# Changing a nanobody against a DUF1828 protein

The target, a DUF1828 domain-containing protein from Marinospirillum sp. (possibly one domain of it): MNCEDAGALLNLTCKPVTDGLVFLQSPLSLAFDGSGLGAYVQELGNERYRISDNANTLFAAQTFGMASNAKRADQLQQIARSCKVELSDHGELFTVCKAEELPWFLARFMDAMTRIGQACLPRSGQAI

The starting nanobody, numbered sequentially along its chain: QVQLVETGGGLVQAGGSLRLSCAASGNLSSDAIMGWFRQAPGKQRELVAAISSSGSTKYADSVKGRFTISRDNTKGSVYLQMNSLKPEDTAVYYCAARARDEYGLLTVYWGRGTQVTVSS

The predicted pose of the binder on its target:
Amino acid sequence: MNCEDAGALLNLTCKPVTDGLVFLQSPLSLAFDGSGLGAYVQELGNERYRISDNANTLFAAQTFGMASNAKRADQLQQIARSCKVELSDHGELFTVCKAEELPWFLARFMDAMTRIGQACLPRSGQAI
Amino acid sequence: QVQLVETGGGLVQAGGSLRLSCAASGNLSSDAIMGWFRQAPGKQRELVAAISSSGSTKYADSVKGRFTISRDNTKGSVYLQMNSLKPEDTAVYYCAARARDEYGLLTVYWGRGTQVTVSS
């Protein structure tokens, strides 16, 4: 995958990280802390890619809110899976897709991060 | 590259104390947030405590009043003092930091973990 092509097509900023790994940053931000919404894309070979947040979404939500969130792990996993994204027991959001599917999977991945971040906010209207 | 290394884990009787230490092997950005997470077998990893670069702290409800997080910004180190330990505190404890990398991107660095076992 090429940074120039991916970033231009989806209005995402692409930053090279290392060989075969880029970070795609959306102009959108997480509502609870204002940090950028973005994902790592790793080449796996055979026209496959792994999209991951490196557990950043849950880390940010948990450290920002800190209030006990009653959401259960299975509830958060169900939210992620509705977007074709997996949530590991380490708190990593990730998915694997083919090269031709990448723009669609990126959009769903960003949606999953937003929904997971929102689900971790306190119900009492914790200020951003 | 930044690596986080935890020390201080071990076996302790209920009611006892342990102090965990975590050292960064590289420079963390000045705005880094550091913290401790834990994971028991078959459970989701959970936040225990976090501390900002300015010293603001947050704690999980289950450890508030018993655990104290602190950091040394000059050493890039974070510590967790664990008092009044209970068997339910048994877990692998992971040090973590959210900081900017060489490209200015916020990233999370994870340590390998240290086992804490609290016997009744």

The target site includes a helical patch around Phe59 and Thr63, strand residues Lys15, Phe23 and Tyr40, and loops carrying Asp33, Asn54 and Asp89. All structures and outcomes here are computed, not measured. Each variant is built from, and compared with, the best design so far.

## K58D and Y103F

Problem: Binder Lys58 in CDR2 rests against target Thr63, while Tyr103 in CDR3 grazes target Lys15 and Pro16. What follows from reversing the charge and removing the hydroxyl?

Solution: The variant is a poorer predicted binder and is dropped. It cannot be placed reliably on the target, and either change could be responsible.

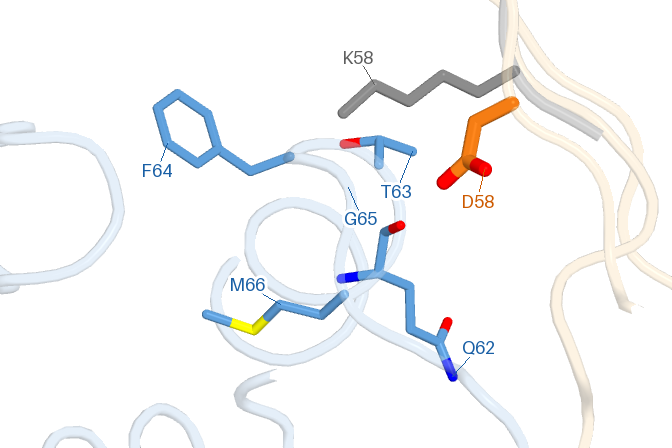
K58D near target Gln62, Thr63 and Phe64, with the old side chain gray, the new one orange and target residues blue. Throughout, dashed lines are the polar contacts of just the one model drawn; the text follows the consensus of the predictions, so the two can differ.

## R98V and V108L

Problem: In CDR3, Arg98 forms a salt bridge with target Asp33, hydrogen-bonds to Ser35 and Asn56, and contacts Phe59 and Ala60. Binder Val108 touches target Asn56 and Phe59, its backbone bonding to Asn54. How do valine and leucine compare?

Solution: The variant ranks far lower, with no dependable pose. Valine cannot supply arginine's polar bonds, a plausible cost, though the larger leucine may contribute.

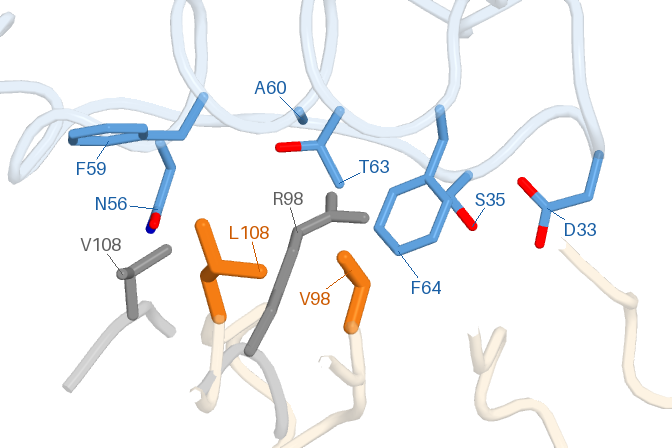
R98V and V108L near target Asp33, Ser35, Asn56 and Phe59.

## L106P

Problem: Leu106 in CDR3 lies against target Ser35. What does proline do here?

Solution: It underperforms in silico. Proline restricts the backbone, but the pose is too uncertain to reveal a cause.

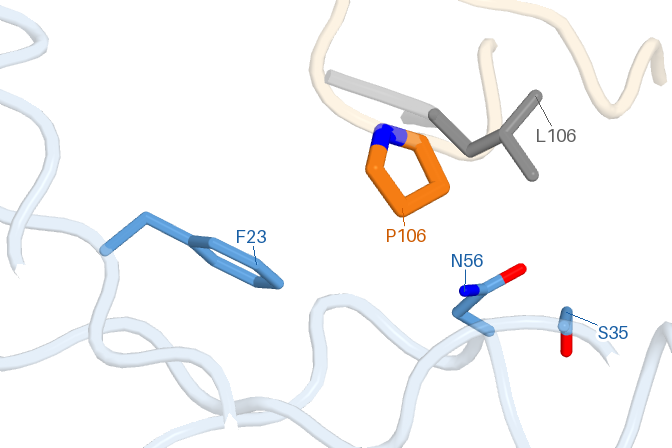
L106P near target Phe23, Ser35 and Asn56.

## I33F

Problem: Ile33 in CDR1 just reaches target Phe59. How does an aromatic ring fare?

Solution: The change is predicted to be damaging. No reliable pose emerges; the ring may be too bulky for this position.

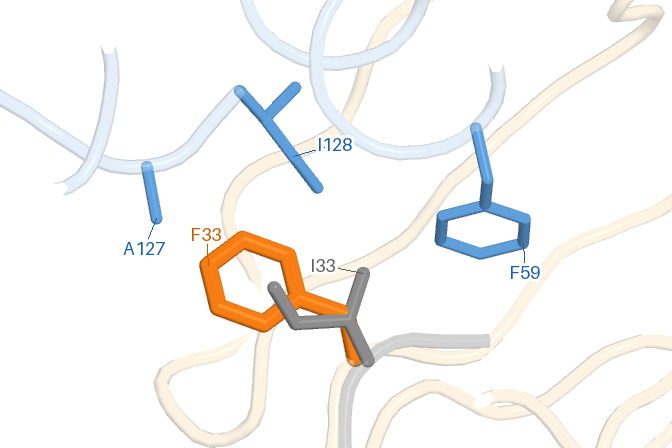
I33F near target Phe59, Ala127 and Ile128.

## T107F

Problem: Thr107 in CDR3 hydrogen-bonds to target Tyr40. What happens when a ring replaces its hydroxyl group?

Solution: The modelled interface improves, and T107F is kept. Phe107 lies against target Lys15, Phe23 and Tyr40, a largely aromatic surface that probably rewards burial more than the old hydrogen bond. Binder Ile33 also settles against target Phe59 and Phe64, although Arg98 loses its bond to target Asn56.

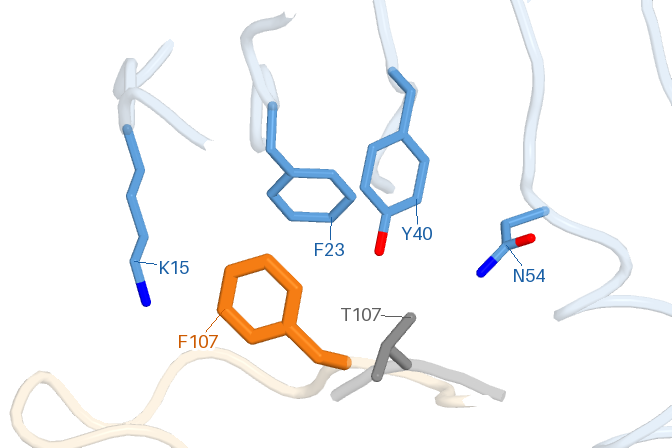
T107F near target Lys15, Phe23 and Tyr40.

## K58N and L106P

Problem: Binder Lys58 now hydrogen-bonds to the backbone of target Gln62 and Gly65 and touches Thr63. Binder Leu106 still meets target Ser35. What do asparagine and proline do together?

Solution: The variant is a much poorer predicted binder, without a trustworthy pose. Asparagine may be too short for those backbone bonds, but proline has already fared poorly alone.

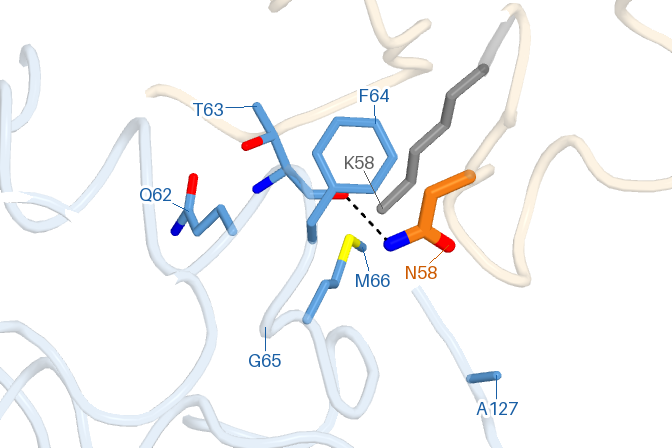
K58N near target Gln62, Thr63 and Gly65.

## S52D and A97G

Problem: Ser52 in CDR2 touches target Ile128, and Ala97 in CDR3 brushes target Phe59. What comes of adding a charge and removing a methyl group?

Solution: The modelled interface deteriorates sharply. Asp52 has no stable partner, while Gly97 still skims Phe59. Binder Ile33 loses target Phe59, and Lys58 loses its backbone partners. A charge beside hydrophobic Ile128 or a looser CDR3 base could each be the cause.

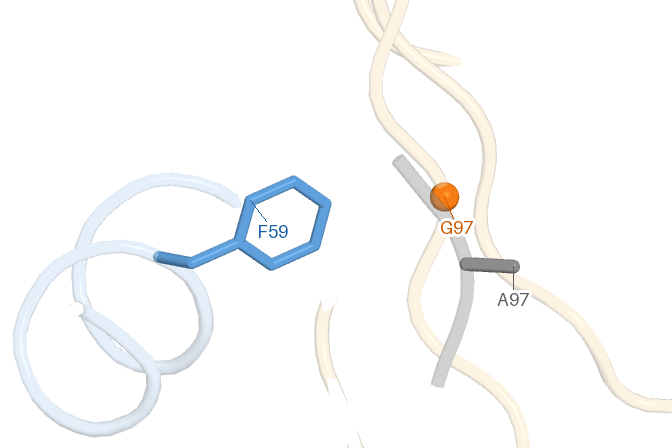
A97G near target Phe59.

## S52D and S56H

Problem: Binder Ser52 contacts target Ile128, which Ser56, also in CDR2, only grazes. How does aspartate fare alongside histidine?

Solution: The pair ranks lower, and neither new residue holds a lasting target contact. Both variants containing S52D underperform, which casts suspicion on aspartate without isolating it.

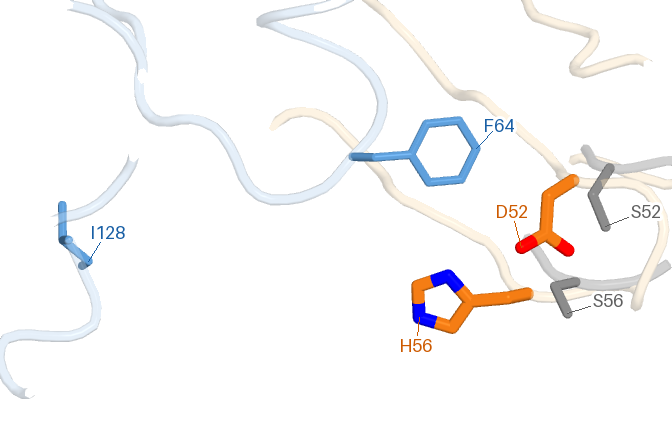
S52D and S56H near target Phe64 and Ile128.

## D101N and L106P

Problem: Asp101 in CDR3 forms a salt bridge with target Lys15, and binder Leu106 touches target Ser35. What happens with a neutral amide and a proline?

Solution: The variant outperforms the best design so far in silico, and both changes are carried forward. Asn101 hydrogen-bonds to target Tyr40. Pro106 sits against target Phe23, its backbone bonding to Tyr40 and Asn56. Binder Arg98 regains target Asn56, and Gln44 bonds to the backbone of target Ser88 and Asp89, though a few other contacts go. Given its earlier results, proline may need Asn101 and Phe107 nearby; neither new change earns sole credit.

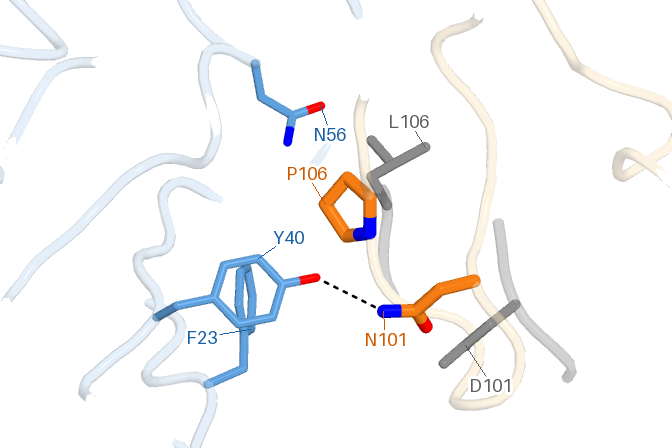
D101N and L106P near target Phe23, Tyr40 and Asn56, with the old binder laid onto the new pose.

## I33T

Problem: Binder Ile33 lies against target Phe59 and Phe64. How does the smaller, polar threonine compare?

Solution: It is predicted to be tolerated, ranking about the same, and is not adopted. Thr33 keeps only Phe59, suggesting that the Phe64 contact matters little here.

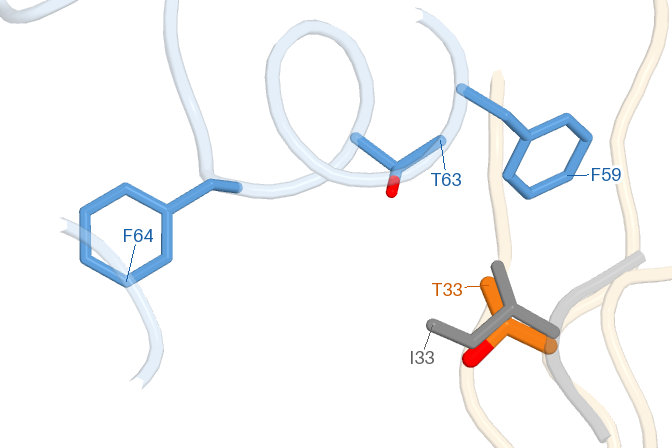
I33T near target Phe59, Thr63 and Phe64.

## A96G

Problem: Ala96, at the start of CDR3, presses against target Phe59. What does removing its methyl group do?

Solution: The change is predicted to be advantageous and is kept. Gly96 hardly meets Phe59, while binder Ile33 gains target Thr63. The extra room or flexibility may let the target helix sit more comfortably.

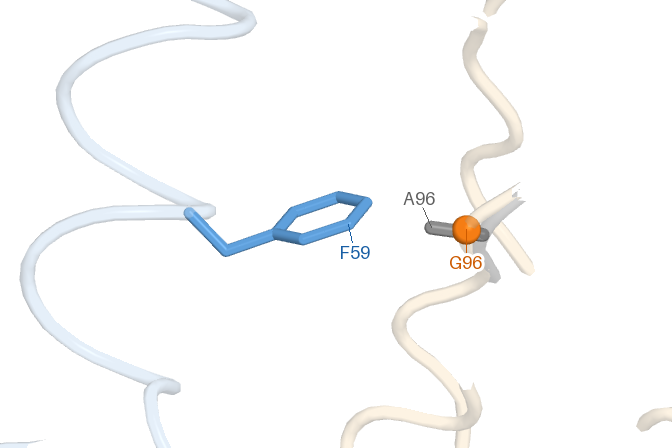
A96G near target Phe59.

## R98N

Problem: Binder Arg98 pairs with target Asp33, hydrogen-bonds to Asn56 and touches Phe59 and Ala60. What changes with asparagine?

Solution: The variant ranks lower. Asn98 retains only Phe59, and binder Gln44 loses its bond to the backbone of target Asp89. As with valine, arginine's reach and polar tip are probably missed.

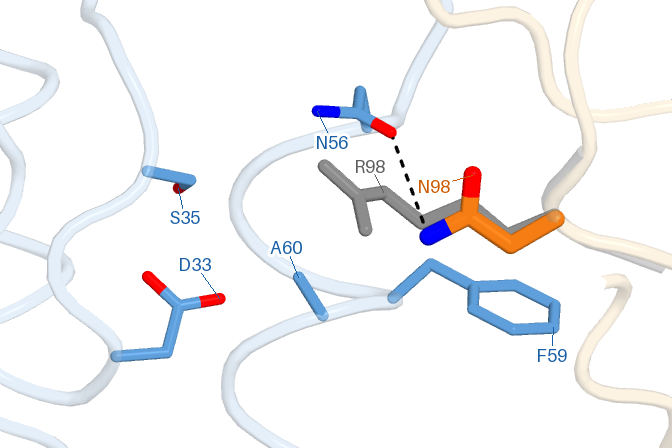
R98N near target Asp33, Asn56, Phe59 and Ala60.

## F107L

Problem: Binder Phe107 now rests on target Tyr40 and Asn54. How does an aliphatic side chain compare?

Solution: The modelled interface deteriorates. Leu107 makes only glancing contact with target Tyr40, Asn54 and Asn56. Binder Pro106 and Val108 gain contacts, but Asn101 loses target Tyr40 and Tyr103 loses target Thr18. Since phenylalanine also outranks threonine, its broad, flat ring seems to matter.

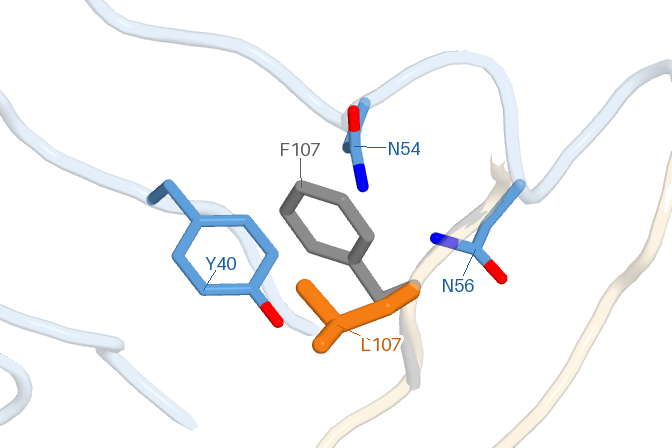
F107L near target Tyr40, Asn54 and Asn56.

## I33T and K58Q

Problem: Binder Ile33 now contacts target Thr63, while Lys58 only skims target Thr63 through Met66. What do threonine and glutamine bring?

Solution: The variant is a better predicted binder, and both changes stay. Thr33 keeps target Thr63, and Gln58 lies against target Phe64 and Gly65. A neutral side chain longer than aspartate or asparagine may suit this helix end. I33T alone was neutral, hinting at glutamine, but that comparison preceded A96G.

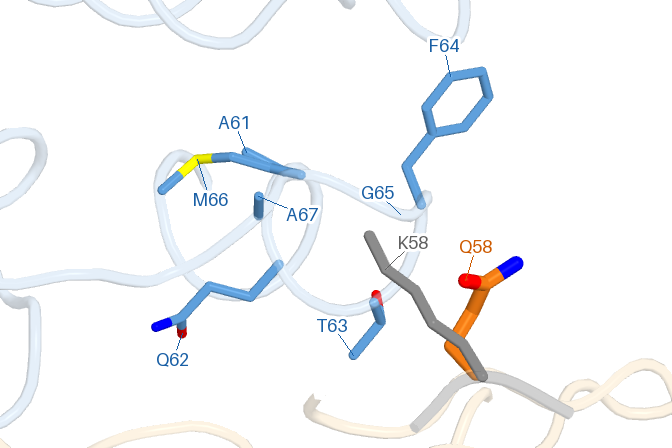
K58Q near target Thr63, Phe64 and Gly65.

## G96A

Problem: Binder Gly96 has only faint contact with target Phe59. What happens when alanine returns?

Solution: The variant ranks far lower and has no credible pose, so glycine stays. This agrees with a need for room near Phe59, although earlier designs accommodated alanine, and the contacts do not explain the size of the drop.

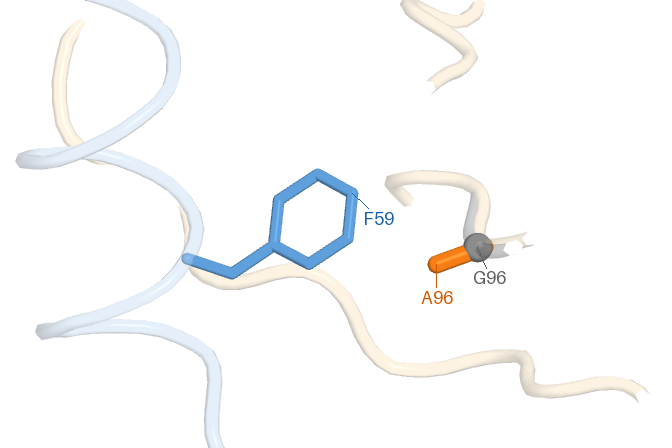
G96A near target Phe59, with the variant laid onto the earlier design's pose.

## The final design

The best design overall carries I33T, K58Q, A96G, D101N, L106P and T107F. It ranks far above the start, and its interface is confidently predicted.

Its sequence: QVQLVETGGGLVQAGGSLRLSCAASGNLSSDATMGWFRQAPGKQRELVAAISSSGSTQYADSVKGRFTISRDNTKGSVYLQMNSLKPEDTAVYYCGARARNEYGLPFVYWGRGTQVTVSS

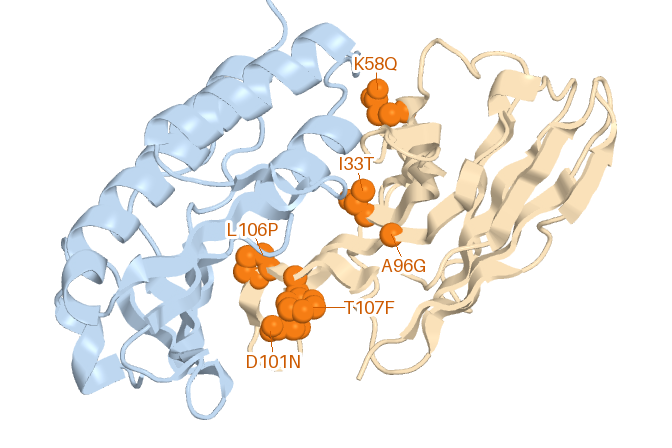
The final complex, with the target pale blue, the binder pale orange and side chains that differ from the start as orange spheres.

## What this target wants from a binder

Around target Phe59, the predictions favor hydrophobic cover from binder Phe37, Val108 and Trp110, with glycine at 96 and a long arginine at 98 reaching target Asn56. At target Phe23, Tyr40 and Asn54, they favor an aromatic ring at binder 107, with Asn101 and Pro106 introduced together. Along target Thr63 to Gly65, they favor a modestly sized residue at binder 33 and, more tentatively, glutamine at 58. Framework Gln39, Gln44 and Arg45 hydrogen-bond to target Asp89 in the model, though no variant changes them.

The predictions disfavor phenylalanine at binder 33, alanine at 96 in the final context, shorter residues at 98, leucine at 107, and proline at 106 without Asn101. Aspartate at 52, glycine at 97, and aspartate or asparagine at 58 also look best avoided, though each appears only alongside another change.